The target was a stress-response A/B barrel domain-containing protein from the plant order Lamiales. Its site was a largely helical surface, bordered by strands and loops.

Target sequence: MEGEVKHILLAKFKQGITEDQIEEYIKQYANLVNLVPSMKSFSWGKDVSIENLNEGYTHIFESTFESTQGIADYISHPDHVQYANTLLPQLEKVLVVDYKPTKVHL

Starting minibinder, 93 residues: QEDDERLSESDLRTAELMLRFYEYFLERAEEGGSSFSERLREFARAMVTFLRNILEEAAKGDSSNLRTLFRWAAREFRVFLALLEEEERRRSQ

Co-folded model of the target and the binder:
Amino acid sequence: MEGEVKHILLAKFKQGITEDQIEEYIKQYANLVNLVPSMKSFSWGKDVSIENLNEGYTHIFESTFESTQGIADYISHPDHVQYANTLLPQLEKVLVVDYKPTKVHL
Amino acid sequence: QEDDERLSESDLRTAELMLRFYEYFLERAEEGGSSFSERLREFARAMVTFLRNILEEAAKGDSSNLRTLFRWAAREFRVFLALLEEEERRRSQ
């Protein structure tokens, strides 16, 4: 059984992007759960680290997919393409990783 | 503007070629009374807008993430070509 895949997007918004604009971008991101069948969940947060190792990223977005095929379907979905075209130009920098969580039972 | 943020001449030419491909696809889709899915056309329209923005920002010389945007556009172009090929195959059956 193929396990879930986590899609992680780290972002730093360009200077001049307001908190209200960021809230709107986040609402649109979250709405992809309703528009893209393969996207099963969405959560986000602001960085709260204190080690000064965050490379300047301020926001973390996490989405869950049932498989790597689910991510492939997401990448090709026109609503995702349109949203990515809206979001990515607003970012000073972005880092995207996908991973299959490994459970550790200690 | 630093090298990591600027597009090379080769990347700029590639962006222009991708843009022209999408524009040609859309022109042909409308012209031929095409049965291509609306989703494929929406994909192409979104990418036309995106690539025009990349080229406009590159001409200004002041955007800070053009290489990342270009890499995204290039990956999406490969995805588009695969979807187009699959749809063409279905239509021929």
């Amino acid at each position: 059984m193929e396990g879930e895949v986590k899609h992680i997007l780290l972002a730093k918004f360009k200077q001049g992007i307001t908190e209200d604009q960021i809230e709107e971008y986040i609402k649109q991101y979250a709405n992809l759960v309703n528009l893209v069948p393969s996207m099963k969940s969405f959560s986000w947060g602001k960085d709260v680290s204190i080690e000064n190792l965050n490379e300047g990223y301020t926001h973390i977005f996490e989405s869950t997919f049932e498989s790597t095929q689910g991510i492939a379907d997401y990448i090709s979905h026109p609503d995702h393409v349109q949203y990515a075209n809206t979001l990515l130009p607003q970012l000073e920098k972005v880092l995207v990783v996908d991973y299959k969580p490994t459970k550790v039972h200690l | 503007q630093e090298d990591d943020e600027r597009l090379s001449e080769s990347d700029l030419r590639t962006a222009e070629l991708m843009l022209r491909f999408y524009e040609y696809f859309l022109e042909r889709a409308e012209e031929g009374g095409s049965s291509f899915s609306e989703r494929l056309r929406e994909f192409a329209r979104a990418m036309v807008t995106f690539l025009r923005n990349i080229l406009e920002e590159a001409a200004k010389g002041d955007s800070s993430n053009l290489r990342t945007l270009f890499r995204w556009a290039a990956r999406e172009f490969r995805v588009f070509l695969a979807l187009l090929e699959e749809e063409e195959r279905r239509r021929s059956q």

Every structure and outcome here came from prediction, and none was measured in an assay. At the outset, the binder laid its second and third helices across the target from Ser76 to Pro89, while Asn65, in its connecting loop, hydrogen-bonded to the backbone of target Leu88 and Leu91.

Carrying Glu42Phe + Phe50Glu, the binder was predicted to bind less readily than the starting design. Binder Glu42 had rested on target Pro78, and Phe50 on target Asn85 and Pro89. No reliable pose emerged, but putting a charge where a ring had packed may have been costly.

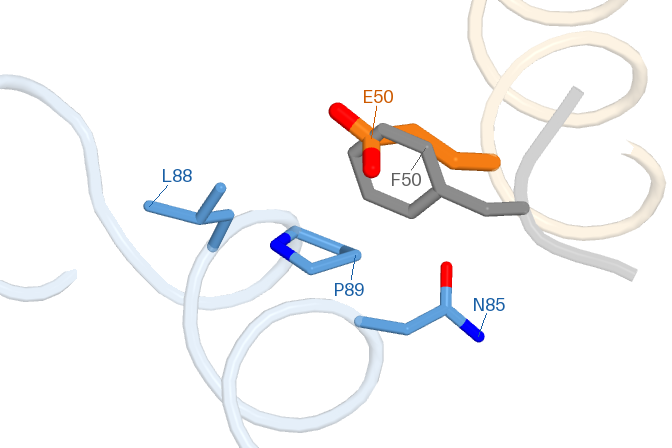
Phe50Glu beside target Asn85, Leu88 and Pro89, with the old side chain gray, the new one orange and target residues blue. Each close-up shows one of several predicted models, with close polar atoms joined by dashes; the description keeps to bonds found in a majority of the models.

Ala46Met + Phe50Gln, placed in the starting design, seemed unfavorable to modelled binding. Binder Ala46 had sat against target Gln82, with a backbone hydrogen bond to target Asn85. The variant could not be placed confidently, so crowding by methionine and loss of the ring were both only possibilities.

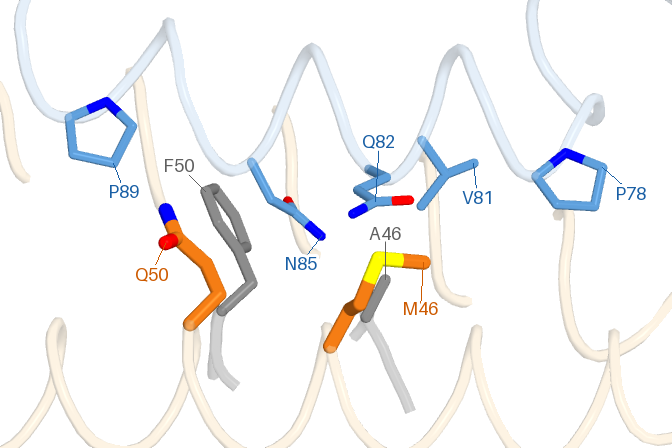
Ala46Met + Phe50Gln near target Val81, Gln82, Asn85 and Pro89.

For Arg39Thr + Thr68Ile + Val79Ala, the model expected binding to hold. Binder position 39 lost its hydrogen bond to target His77, Ile68 settled against target Val94, and Ala79 only grazed target Ser76. Gains and losses may have cancelled, and the starting design remained the running best.

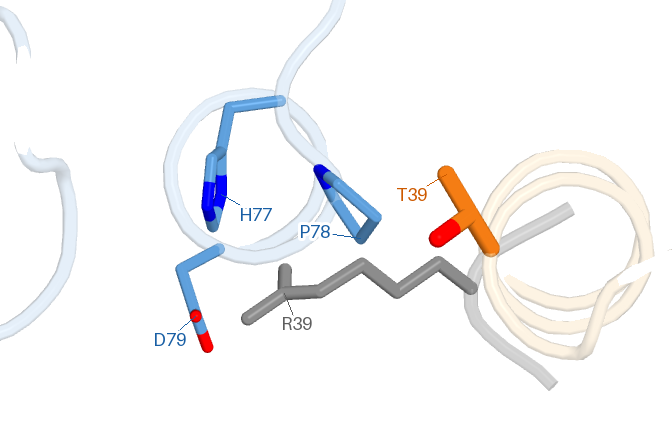
Arg39Thr beside target His77, Pro78 and Asp79.

With Asn53His + Leu69Phe applied, predicted binding was greatly reduced. Binder Asn53 had only brushed target Pro89, whereas Leu69 had nestled against target Leu88 and Pro89. A rigid ring may have fitted there poorly, though no dependable pose showed it.

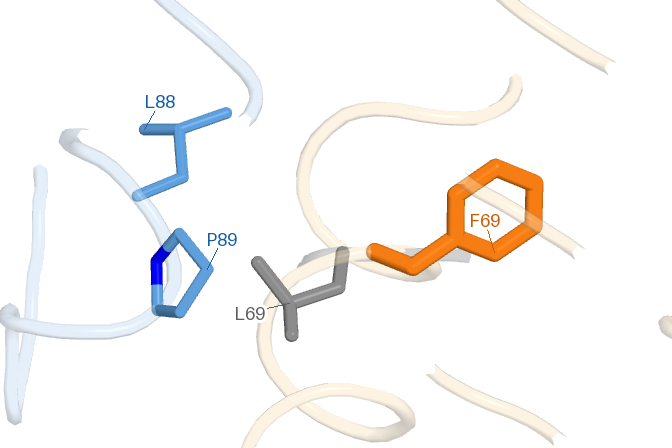
Leu69Phe beside target Leu88 and Pro89.

Against the target, the Phe50Trp + Asn65Asp form was computed to perform far worse than the running best, and its placement was uncertain. Aspartate lacks the amide that can donate hydrogen bonds to the backbone of target Leu88 and Leu91, and tryptophan may have been too bulky beside target Asn85.

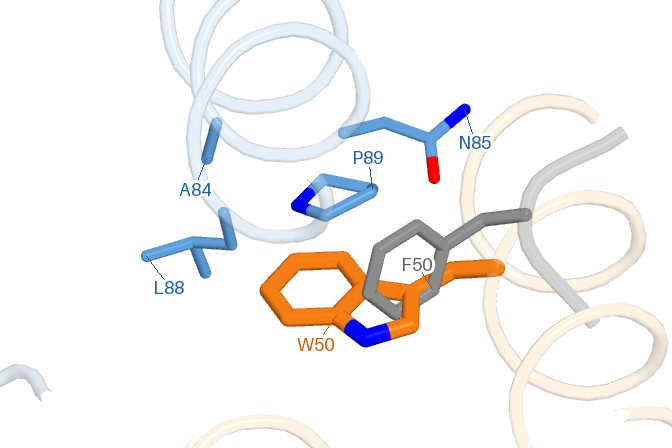
Phe50Trp near target Ala84, Asn85, Leu88 and Pro89.

Glu42Asp + Asn65Pro was a probable impairment in the prediction. It shortened the binder side chain lying on target Pro78 and removed the loop's hydrogen-bonding amide. Without a trustworthy pose, I could not tell which mattered.

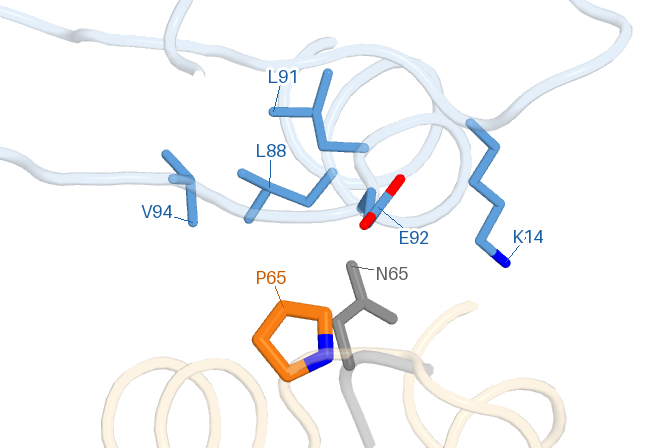
Asn65Pro near target Lys14, Leu88 and Leu91.

Given Thr68Ile + Glu76Met, the binder was predicted to bind far more readily, and this became the running best. Binder Met76 packed against target Ile75, which glutamate had hardly reached, and Asn65 gained a hydrogen bond to target Lys14. Ile68 merely skimmed target residues 92 to 94. Matching a nonpolar side chain to target Ile75 seemed the likeliest benefit, though that replacement was not tested alone.

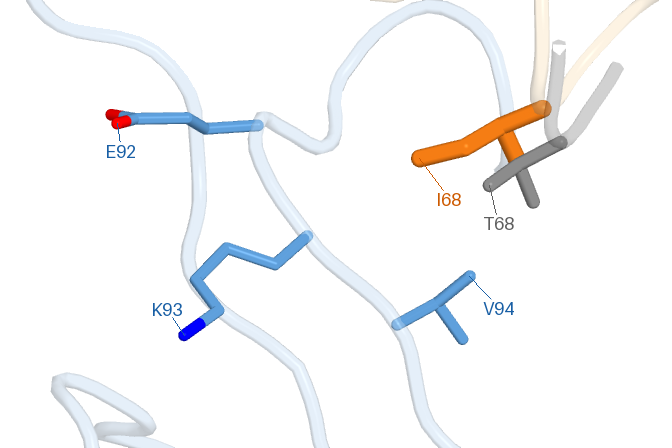
Thr68Ile beside target Glu92, Lys93 and Val94.

Met47Ile + Val79Ala, placed in this running best, appeared highly unfavorable to computed binding. Binder Met47 had contacted target Val81, and Val79 target Ser76. Both new side chains had less reach, but no convincing pose emerged to explain the loss.

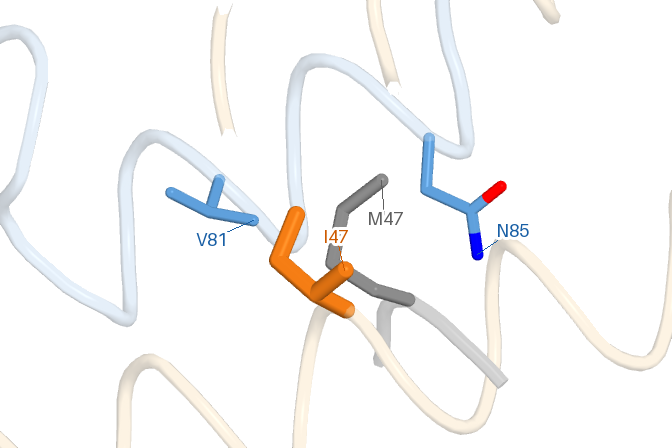
Met47Ile beside target Val81 and Asn85.

For Met47Gln + Asn65Asp + Val79Trp, the model expected binding to fall steeply. Binder Gln47 hydrogen-bonded to target Asn85 instead of packing against Val81, and Trp79 lay on target Ala72 and Ile75. Asp65, however, lost the hydrogen bonds to target Lys14 and the target backbone, which may have outweighed the new contacts.

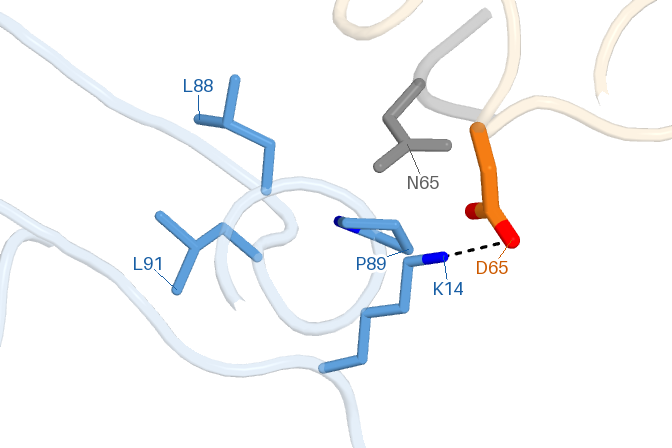
Asn65Asp near target Lys14, Leu88, Pro89 and Leu91.

With Ser63Ala + Leu69Phe applied, modelled binding was sharply reduced and the pose became doubtful. Binder Ser63 had made no lasting contact, so suspicion again fell on the phenylalanine facing target Leu88 and Pro89.

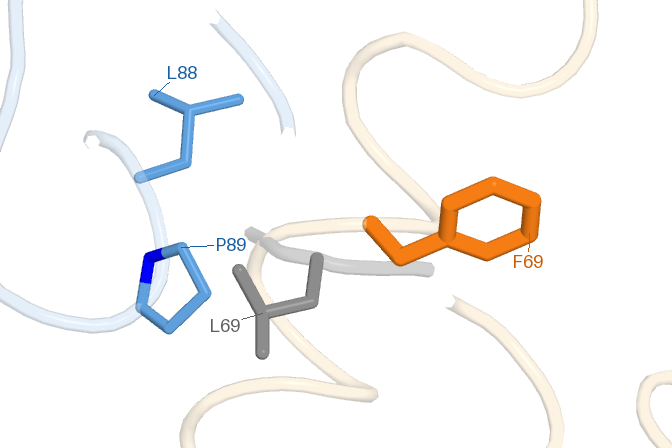
Leu69Phe near target Leu88 and Pro89, with the variant laid onto the earlier design's pose.

The Gln1Asn + Phe43Ser + Asn65Ser form was predicted to perform better than the running best, and replaced it. Binder Ser43 traded the ring's packing on target Ser76 and Val81 for a hydrogen bond to the Ser76 backbone. Ser65 kept the bond to target Lys14 and found the backbone of Pro89, while Asn1 made no steady contact. Binder Ala46 and Phe50 now reached target Val81, although Ala46 and Trp72 lost their bonds to target Asn85. Removing the ring perhaps let the second helix settle differently.

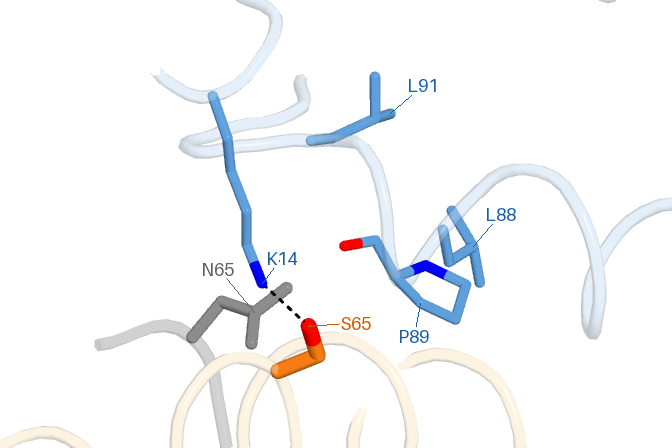
Asn65Ser near target Lys14, Leu88, Pro89 and Leu91.

Phe50Pro + Asn53Leu + Leu69Asn was, by prediction, a probable severe impairment. It removed the binder's ring from target Val81, Ala84 and Asn85, its Asn53 hydrogen bond to Asn85, and its leucine from target Leu88 and Pro89. Proline may also have distorted the helix, but the pose was unresolved.

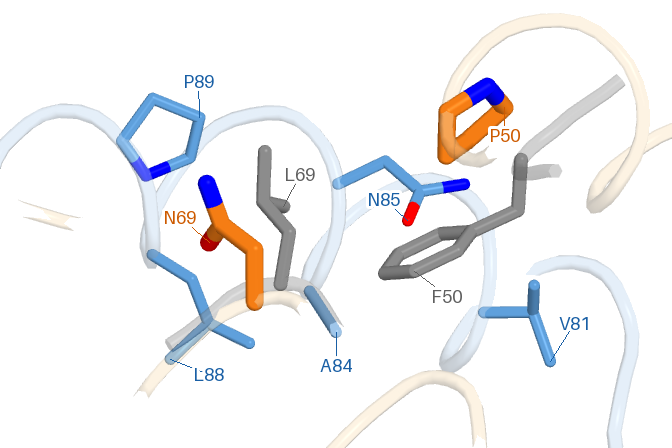
Phe50Pro + Leu69Asn near target Val81, Asn85, Leu88 and Pro89.

Bearing Arg39Ala + Leu69Phe, the binder was expected to bind far less readily. Binder Arg39 had leaned on target His77, probably beyond an alanine's reach. Leu69Phe had now accompanied a large loss and an uncertain pose with three different partners, suggesting that target Leu88 and Pro89 preferred leucine.

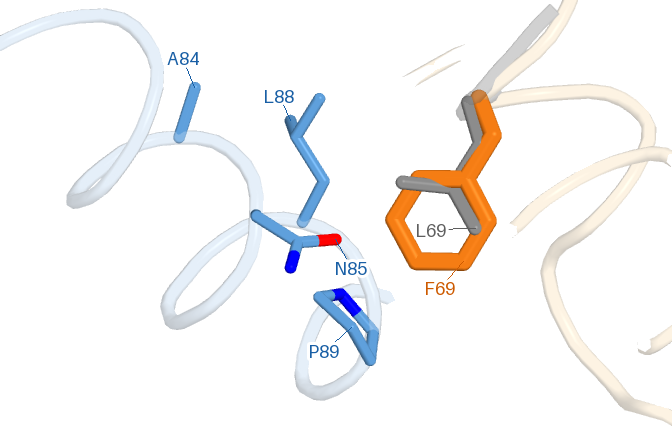
Leu69Phe near target Ala84, Asn85, Leu88 and Pro89.

Ala46Ile + Ser64Glu seemed strongly unfavorable to predicted binding. Binder position 46 shifted from target Pro78 and Val81 to Val81 and Gln82, and Phe50 lost target Val81 and Ala84, as though isoleucine had wedged the helix away. The binder loop also lost hydrogen bonds, from Ser64 to target Lys14 and from Ser65 to target Pro89.

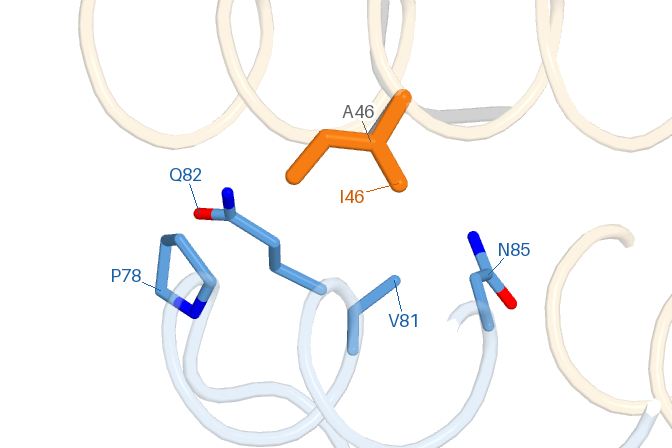
Ala46Ile near target Pro78, Val81 and Gln82, with the old binder laid onto the new pose.

For Ala46Gln + Met47Tyr + Trp72Leu, the model expected binding to fall heavily. Binder Trp72 had spanned target Leu9, Ala84, Leu88, Val94 and Val96 and hydrogen-bonded to His80. The other two replacements added bulk opposite target Val81, a possible source of crowding, although no firm pose separated the effects.

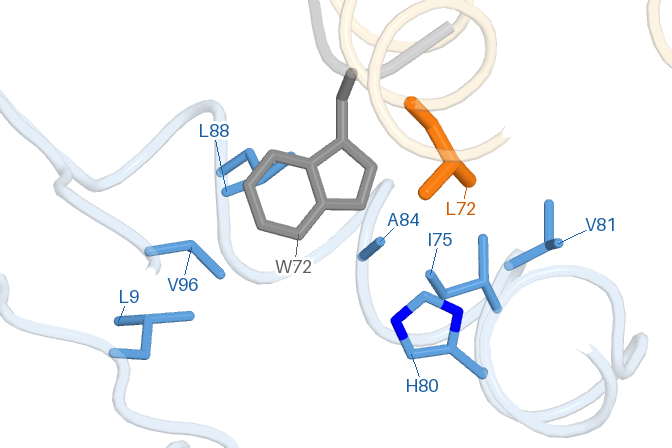
Trp72Leu near target Leu9, His80, Ala84, Leu88 and Val96.

With Ser65Asp + Ile68Trp + Met76Lys applied, computed binding was much reduced. This step removed the binder's hydroxyl at 65, enlarged its side chain against target Leu88, and put a charge opposite target Ile75 and Val81. Any of these could have hurt, and the model settled on no clear arrangement.

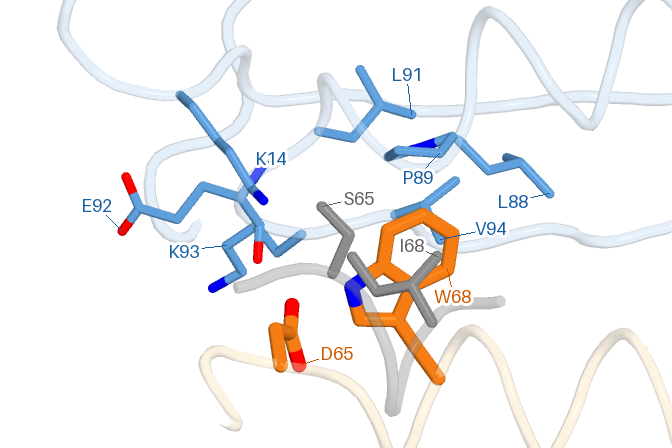
Ile68Trp + Ser65Asp near target Lys14, Leu88, Pro89 and Val94.

The Met47Ile + Val79Ala form, built this time on the newer running best, was predicted to perform better and was kept. Binder Ile47 reached target Ser76 as well as Val81, and Ala79 retained target Ala72 and Ile75. Binder Arg39 gained a salt bridge to target Asp73, and Leu83 met target Ala72. The same pair had fared badly before Gln1Asn + Phe43Ser + Asn65Ser, so the background mattered; perhaps shorter side chains fitted only once binder Phe43 was gone.

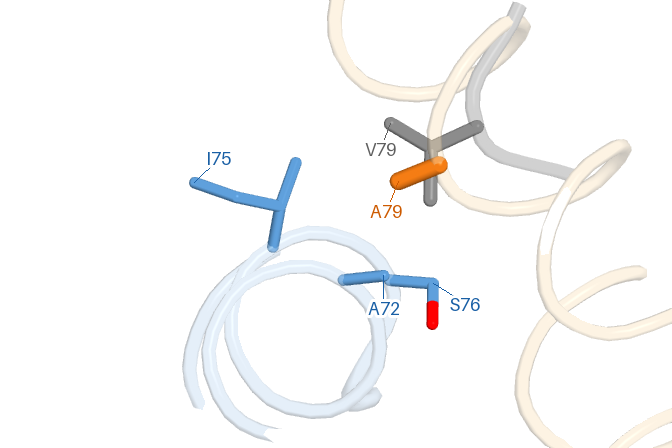
Val79Ala beside target Ala72, Ile75 and Ser76.

Glu57Lys + Trp72Glu + Leu83Val was a probable improvement in the model, and was carried forward. Binder position 57 had no steady contact before or after, and Val83 stayed on target Ala72 and Asp73. Of the tryptophan's broad contacts, Glu72 kept only target Leu88. Some binder loop hydrogen bonds also disappeared, as did a salt bridge from binder Arg75 to target Asp98. The contacts did not explain this gain.

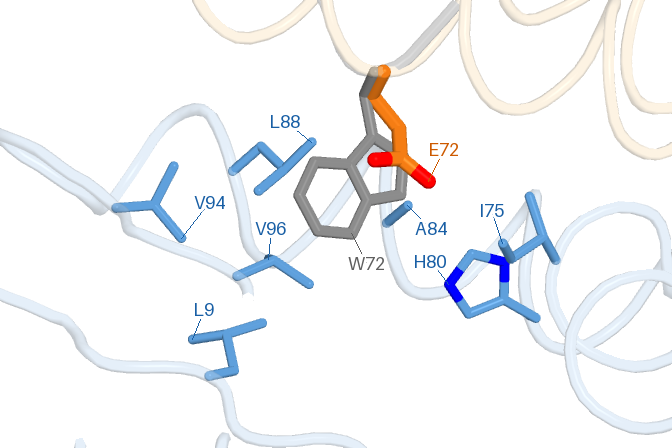
Trp72Glu near target Leu9, His80, Leu88 and Val96.

That design was the overall best, predicted to be far better than the start and modelled with a confident interface. It carried Gln1Asn + Phe43Ser + Met47Ile + Glu57Lys + Asn65Ser + Thr68Ile + Trp72Glu + Glu76Met + Val79Ala + Leu83Val.

Final sequence: NEDDERLSESDLRTAELMLRFYEYFLERAEEGGSSFSERLRESARAIVTFLRNILEKAAKGDSSSLRILFREAARMFRAFLAVLEEEERRRSQ

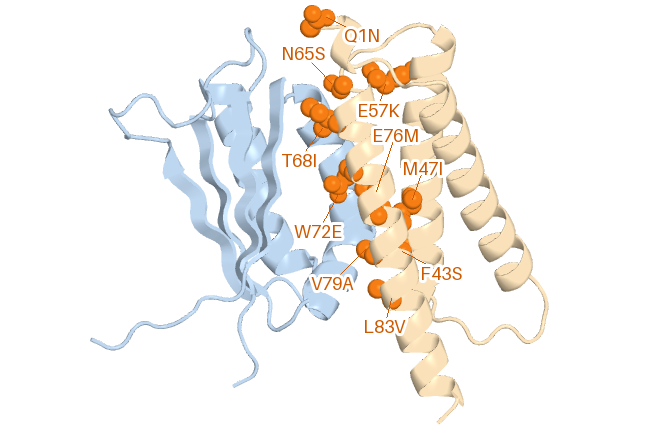
The final complex, with the target pale blue, the binder pale orange and side chains that differ from the start as orange spheres.

Because replacements always came in groups, the preferences of single positions remained inferences. The predictions favored a nonpolar centre on the binder: Phe50 over target Val81, Ala84 and Asn85, Leu69 on target Leu88 and Pro89, Ile68 on target Leu88, and Met76 on target Ile75 and Val81. They favored a small Ala46 against target Pro78 and Val81, with Ile47 and Ala79 helping only in the background containing Ser43 and Ser65. Around this centre they favored polar links, from binder Arg39 to target Asp73, Ser43 to the target Ser76 backbone, Asn53 to target Asn85, and Ser65 to target Lys14. A large aromatic at binder position 72 was ultimately dispensable. The predictions went against designs that replaced binder Phe50 or Leu69, enlarged Ala46, or put aspartate or proline at position 65.